The surface this nanobody covered was built largely from helices, with tryptophan and aliphatic side chains lying beside a short loop of threonine, glycine and serine. It belongs to a gluconate 2-dehydrogenase subunit 3 family protein from Roseobacteraceae. Every structure and outcome here was computed, and none was measured.

Target sequence: MFQPDRISRRAAILNTLAAFFAAVSGLPGHAQQVSATIDADTLAAFVDILLPADDLSPAASALGVPAELEEFGRDEPQFGRLLAVGTSWLNQTGSGPFHALTPGDQALVVDWMSRSDFNQIPRRFFHLVRLVSIELYYARPEAIAGFPVAVAPQPDGYPPPWS

Starting nanobody: QVQLVESGGGLVQAGGSLRLSCAASGSISDSFAVGWYRQAPGKQREVVATSYLSGSIKYADSVKGRFTISRDNDKNTVDLQMNNLKPEDTADYYCRARDFGPGVDFYDYWGQGTQVTVSS

Co-folded model of the target and the binder:
């Protein structure tokens, strides 16, 4: 039974991103009028709302997930543009930049994004960043070290659940 | 596709209070920023108060402590409670809602305005 290693998982993520943008974007150059850079602090705050620290597990930023997301954005340029536009949008949802809002205010914005229109930047950013972040986070032993069950992944290659 | 209609303007003596209301013809629950602006005769339009999607609120320094913005998503209204009014608060007051357009575009919706006159 095939079990992906680190290189195979990375390639699978990149293929998924490329397929997503081929299927839904189809309009190259529309993002060209947006001259935004990725706000790394806002990206880290966002993923920490999705995958926060608790008594058993560190937050996503403590495991380097935001930096890895930016690396995927360099390898898949449309994902990089989504990160830049999405973090720029997040910085407009409050009276200051998103990373400076209280965690409660941050959570309200993220909850809204999770229910927003499928064809809008906030929903696409939420969906894709969450998908990639979950794969990066739960590939690390530190993320599952506090679980009450055995840490080893199933050897038969069952894919992790996606929702 | 939101249309905004302001009401509640009028003549009030200095030190008095007034409540402006902005009724939206569509949902404002998805607007990432709603707020009030004003323009005094011969001056540029300025922000008075903004209620953001995050729940945070920003006021112009000149109105802090005197004005209170509130958003009611069930009634599709954005109200501005104005207390301790001063003659320099005399202006046309406009409601604004900022919403998402296609792609990376934004829509701005503006009301037609309501006049507030504060006499001394």
């Amino acid at each position: 039974m095939f079990q992906p290693d680190r290189i195979s998982r990375r390639a699978a993520i990149l293929n998924t991103l490329a397929a997503f943008f081929a299927a839904v974007s189809g309009l190259p150059g529309h993002a060209q009028q947006v001259s935004a850079t990725i706000d790394a602090d806002t990206l880290a705050a966002f993923v920490d709302i999705l995958l926060p620290a608790d008594d058993l597990s560190p937050a996503a930023s403590a495991l380097g997930v935001p930096a890895e997301l930016e690396e995927f954005g360099r390898d898949e340029p449309q994902f990089g543009r989504l990160l830049a536009v999405g973090t720029s949008w997040l910085n407009q949802t409050g009276s200051g930049p998103f990373h400076a809002l209280t965690p409660g205010d941050q959570a309200l914005v993220v909850d809204w994004m999770s229910r927003s229109d499928f064809n809008q930047i906030p929903r696409r950013f939420f969906h894709l960043v969450r998908l990639v972040s979950i794969e990066l986070y739960y590939a690390r032993p530190e993320a599952i070290a506090g679980f009450p069950v055995a840490v080893a992944p199933q050897p038969d290659g069952y894919p992790p659940p996606w929702s | 596709q939101v249309q905004l209609v302001e009401s509640g303007g009028g003549l009030v003596q200095a030190g008095g209070s007034l409540r402006l209301s902005c009724a939206a013809s569509g949902s404002i629950s998805d607007s990432f920023a709603v707020g009030w602006y004003r323009q005094a005769p011969g001056k540029q339009r300025e922000v008075v108060a903004t209620s953001y999607l995050s729940g945070s609120i920003k006021y112009a320094d000149s109105v802090k402590g005197r004005f209170t913005i509130s958003r009611d998503n069930d009634k599709n209204t954005v109200d501005l409670q104005m207390n301790n009014l001063k003659p320099e608060d005399t202006a046309d007051y406009y409601c604004r809602a900022r919403d998402f357009g296609p792609g990376v575009d934004f829509y701005d919706y503006w009301g037609q305005g309501t006049q507030v006159t504060v006499s001394s």

Numbering runs sequentially along each chain, without an antibody scheme. At the start, the binder's Asp30, Leu53 and Phe100 met the target's Trp112, and Leu53, Phe100 and Phe106 rested on its Trp89. CDR2 lay along the target loop from Thr93 to Ser95. Each mutant was compared with the parent sequence, meaning the best design up to that point.

The first mutant combined Lys58 to Leu in CDR2 with Phe100 to Trp and Gly103 to Asn in CDR3, and predicted binding was reduced. Phe100 had nestled against the target's Trp89, Trp112 and Pro122, while the other two residues only grazed the surface. A larger ring may have crowded that site, but the mutant could not be placed reliably, and no single mutation could be blamed.

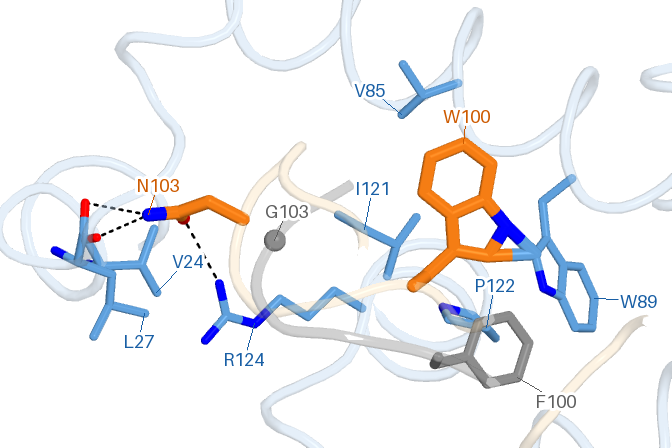
Phe100 to Trp and Gly103 to Asn near the target's Trp89, Ile121 and Pro122, with old side chains in gray, new ones in orange and target residues in blue. These views use one predicted model apiece and draw its polar contacts as dashes; only those that persist from model to model count as bonds in the text.

Ser54 to Gly, in CDR2, was predicted to strengthen binding greatly. Serine had hydrogen-bonded to the backbone of the target's Thr93, whereas glycine only brushed Leu108 and Trp112. The whole pose shifted: the binder's Asp30 gained a backbone hydrogen bond to Trp112, Ser31 settled on the same residue, and Leu53 reached the target's Val109. Removing the side chain probably allowed a fit worth more than the lost bonds. This became the parent sequence.

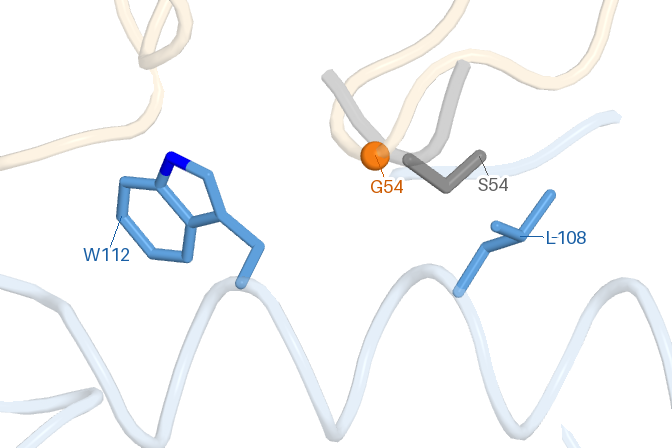
Ser54 to Gly beside the target's Leu108 and Trp112, with the old binder laid onto the new pose.

With Ala33 to Ile, in CDR1, predicted binding was much weaker. Alanine had made no lasting contact, while isoleucine leaned on the target's Thr93, as did the binder's Tyr52 and Leu53. However, Asp30 lost its hydrogen bonds and packing with the target's Trp112. In this parent, the added bulk seemed to favor one contact site at the expense of another.

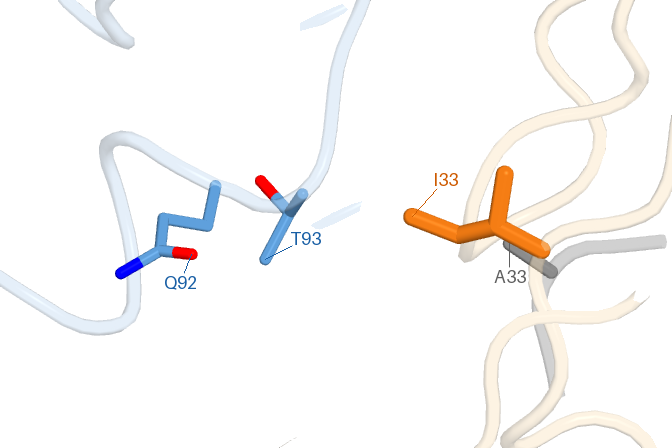
Ala33 to Ile near the target's Gln92 and Thr93.

Pro102 to Ser, in CDR3, left predicted binding essentially unchanged. Both residues made a backbone-to-backbone hydrogen bond with the target's Ile121, which needs no particular side chain. The binder's Ser56 and Lys58 gained polar contacts with the target's Asp105, but packing on its Val109 and His30 was lost. The parent sequence was kept.

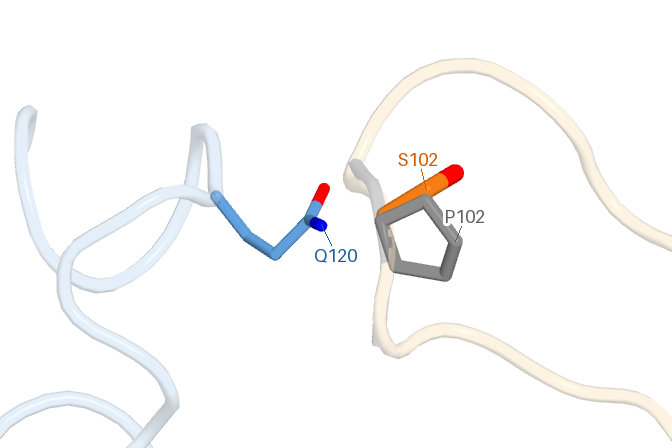
Pro102 to Ser next to the target's Gln120.

Ser31 to Gln in CDR1, together with Tyr52 to Phe and Ser56 to Gly in CDR2, came out far behind in the prediction. Ser31 had sat against the target's Trp112, Tyr52 had covered Gly94 and Ser95, and Ser56 had skimmed Asp105 and Leu108. All three mutations removed a hydroxyl, but without a dependable model of the complex, the cause stayed unclear.

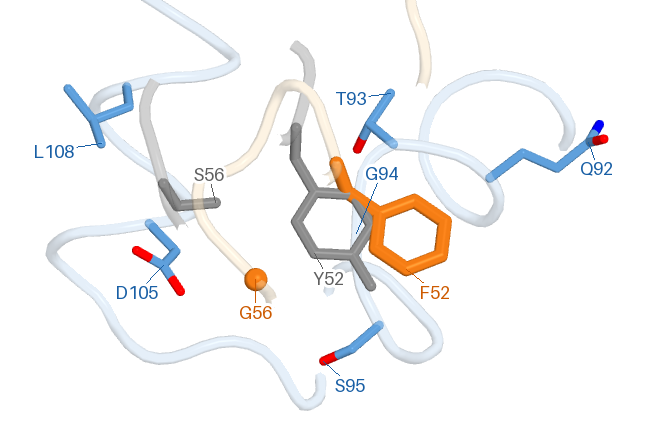
Tyr52 to Phe and Ser56 to Gly near the target's Gly94, Ser95, Asp105 and Leu108.

The next mutant carried Asp30 to Trp, Lys58 to Tyr and Gly101 to Tyr, one in each CDR, and predicted binding was sharply reduced. Asp30 had hydrogen-bonded to the target's Trp112 and formed a salt bridge with Arg115, which an uncharged tryptophan cannot do. Lys58 and Gly101 had made only glancing contact. Lost charge or added bulk could have been responsible, but no convincing pose emerged.

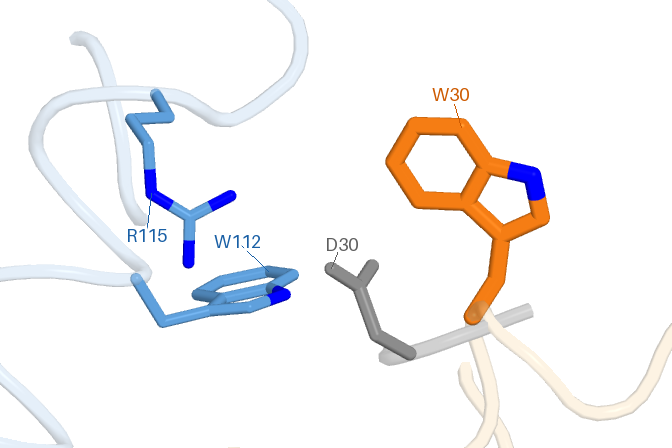
Asp30 to Trp by the target's Trp112 and Arg115, with the mutant laid onto the parent's pose.

Pro102 to Ala was predicted to weaken binding. The CDR3 backbone bond to the target's Ile121 disappeared, leaving alanine in faint contact with His30 and Gln120, and the binder's Phe100 lost its backbone bond to Trp89. Serine had preserved the Ile121 bond, so losing the proline ring was not explanation enough. The loop probably sat differently with alanine.

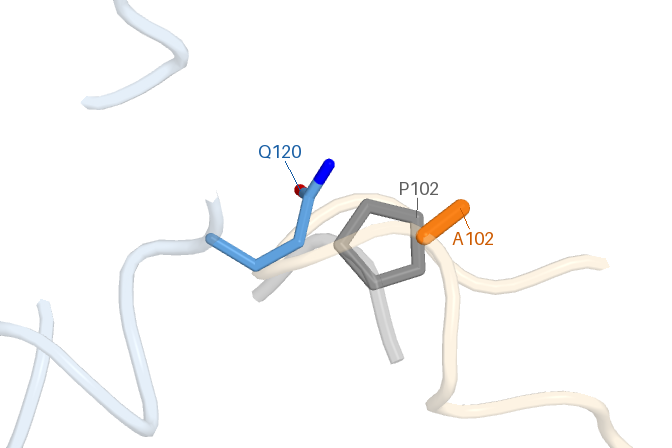
Pro102 to Ala next to the target's Gln120.

Predicted binding was far weaker after Val104 to Ala, also in CDR3. Valine had fitted against the target's Ala31 and Val34, and the mutant found no reliable position. Alanine's lone methyl group was probably too short to fill this small hydrophobic site.

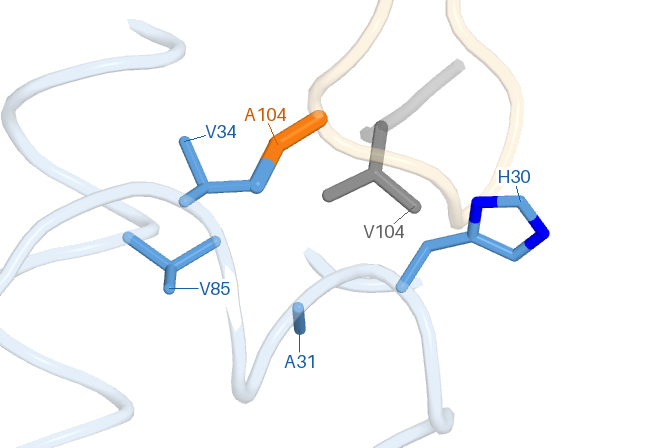
Val104 to Ala among the target's His30, Ala31, Val34 and Val85.

Tyr52 to Leu in CDR2, with Phe100 to Ile and Phe106 to Gln in CDR3, also fell far behind in the prediction. Tyr52 had lain over the target's Gly94 and Ser95, and both phenylalanines had pressed on Trp89 and Gln92. Losing three rings at once may have removed too much packing, although the pose was too uncertain to show which mattered.

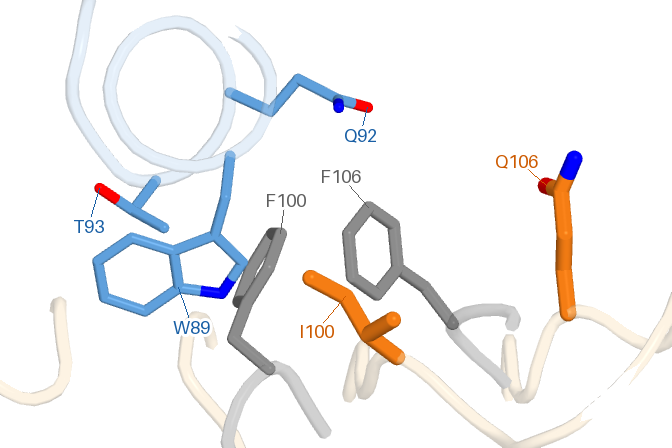
Phe100 to Ile and Phe106 to Gln by the target's Trp89, Gln92 and Thr93, with the mutant laid onto the parent's pose.

With Phe106 to Met alone, predicted binding was improved. Phenylalanine had touched the target's Trp89 and Gln92, and methionine kept only Trp89. New hydrogen bonds joined the binder's Arg98 to Gln92 and its Ser56 to the target's Asp105. A flexible hydrophobic chain may have covered the tryptophan while giving its neighbors more room. Met106 was carried forward.

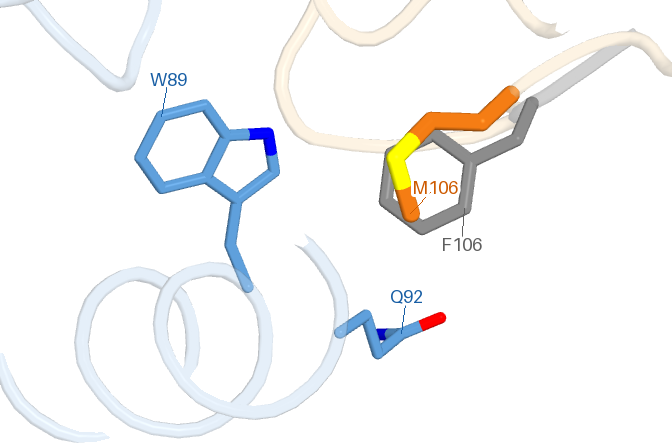
Phe106 to Met against the target's Trp89 and Gln92.

Ala33 to Ile, Phe100 to Ala and Pro102 to Ser, made together, came out ahead in the prediction. Ile33 again rested on the target's Thr93, but this time the binder's Asp30 kept its hydrogen bonds to Trp112. Ala100 gave up the ring's packing on Trp89, Gln92 and Thr93 while retaining the backbone bond to Trp89. Ser102 restored the backbone bond to Ile121, which had faded in the parent. The binder's Leu53 gained one to Thr93, and Met106 moved from Trp89 to Gln92.

Why was isoleucine now acceptable? Ile33 and Phe100 each contacted Thr93, so shrinking one may have made room for the other. That remained an inference, since no mutant isolated it. All three mutations entered the parent sequence.

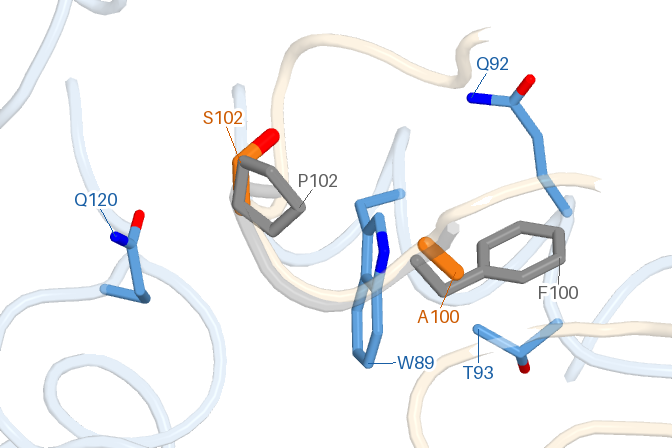
Phe100 to Ala and Pro102 to Ser near the target's Trp89, Gln92, Thr93 and Gln120.

Gly54 to Gln, in CDR2, was predicted to weaken binding severely. Where glycine had hardly made contact, glutamine pressed on the target's Asp105, Leu108 and Val109. Meanwhile, the binder's Asp30 lost its hydrogen bonds to Trp112, and Ser102 lost its bond to Ile121. The side chain probably acted as a wedge, gaining local contact while displacing the other loops.

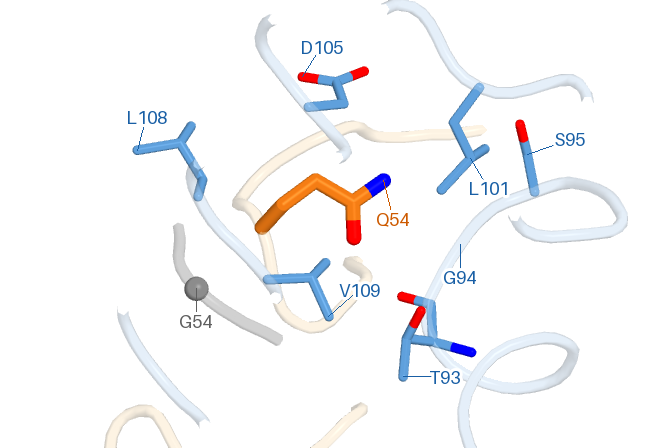
Gly54 to Gln facing the target's Asp105, Leu108 and Val109.

Asp30 to Tyr, in CDR1, reduced predicted binding. The backbone hydrogen bond to the target's Trp112 survived, but the side-chain bond did not. A short carboxylate was apparently better placed to accept that bond than a long phenol.

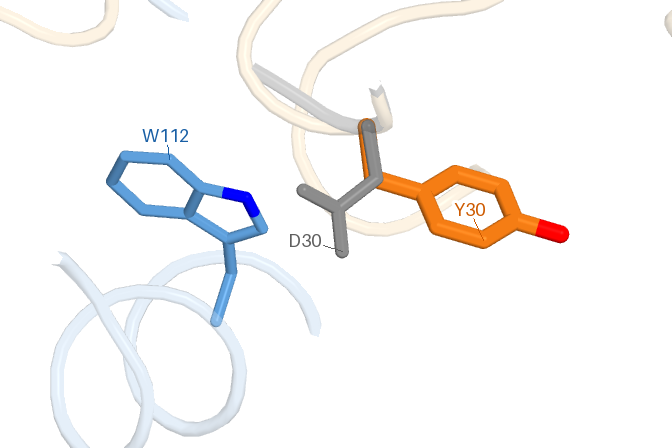
Asp30 to Tyr beside the target's Trp112.

For Asp30 to Asn in CDR1, with Leu53 to Phe and Gly54 to Ser in CDR2, predicted binding was much weaker. Asn30 kept a side-chain hydrogen bond to the target's Trp112 but lost the backbone one. Phe53 lay on Leu108 and Trp112, abandoning leucine's contacts with Trp89 and Thr93, and Ser54 touched the target's Asp105. The binder's Phe32 moved in as Ser31, Ile33 and Ala100 lost contacts. The result fitted a preference for glycine at position 54, though any of the three could have contributed.

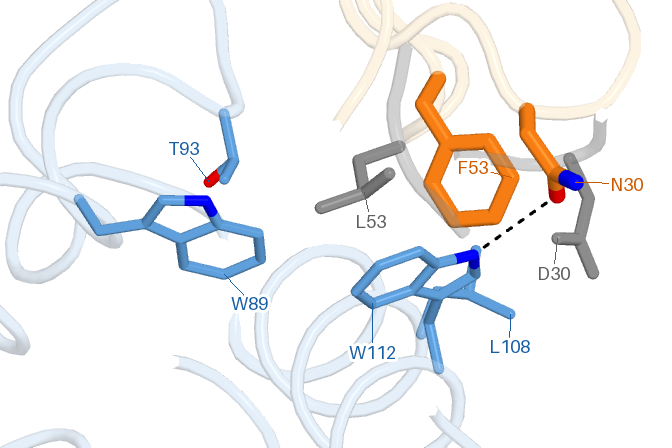
Leu53 to Phe and Asp30 to Asn around the target's Trp89, Thr93, Leu108 and Trp112.

Ser31 to Ile, in CDR1, came out far behind in the prediction. Serine had tucked against the target's Trp112, while isoleucine held no steady contact, and the binder's Ser102 lost its bond to Ile121. Despite being hydrophobic, the branched side chain was probably too bulky to sit beside the ring.

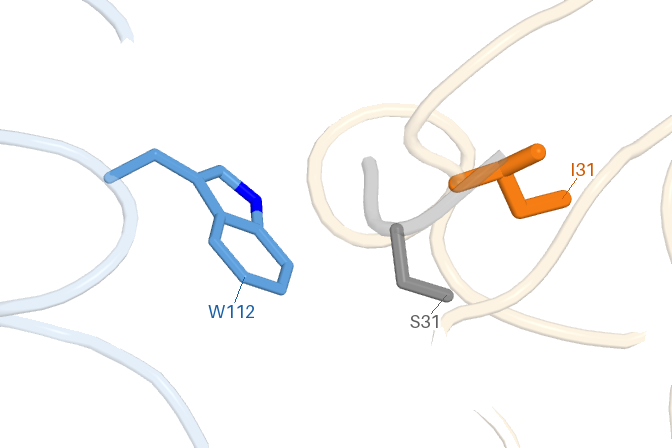
Ser31 to Ile beside the target's Trp112.

The best design overall carried Ala33 to Ile, Ser54 to Gly, Phe100 to Ala, Pro102 to Ser and Phe106 to Met. Its interface was modelled with confidence, and its predicted binding was far stronger than at the start.

Final nanobody: QVQLVESGGGLVQAGGSLRLSCAASGSISDSFIVGWYRQAPGKQREVVATSYLGGSIKYADSVKGRFTISRDNDKNTVDLQMNNLKPEDTADYYCRARDAGSGVDMYDYWGQGTQVTVSS

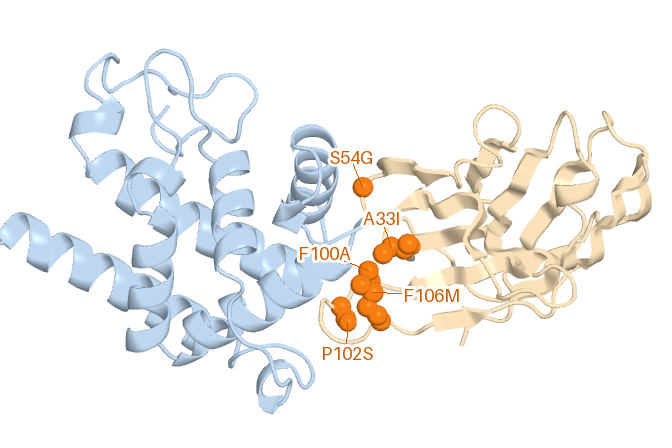
The final complex, with the target in pale blue, the binder in pale orange and the side chains that differ from the start as orange spheres.

On this target, the predictions favored a close fit around Trp112, Trp89 and Thr93. Trp112 was best met by a short hydrogen-bond acceptor at binder position 30 and a small residue at 31, with glycine at 54 apparently letting CDR2 settle. Leu53 spanned both target tryptophans and Thr93, and Tyr52 covered the adjoining loop, though neither was tested alone. Isoleucine at binder position 33 was favored only in a combination that included alanine at 100.

In CDR3, the predictions favored backbone bonds from positions 100 and 102 to the target's Trp89 and Ile121, valine at 104 against its Ala31 and Val34, and flexible methionine at 106. They argued against bulky side chains at binder positions 30, 31 and 54, alanine at 102 or 104, and any new contact that cost the hydrogen bonds to Trp112.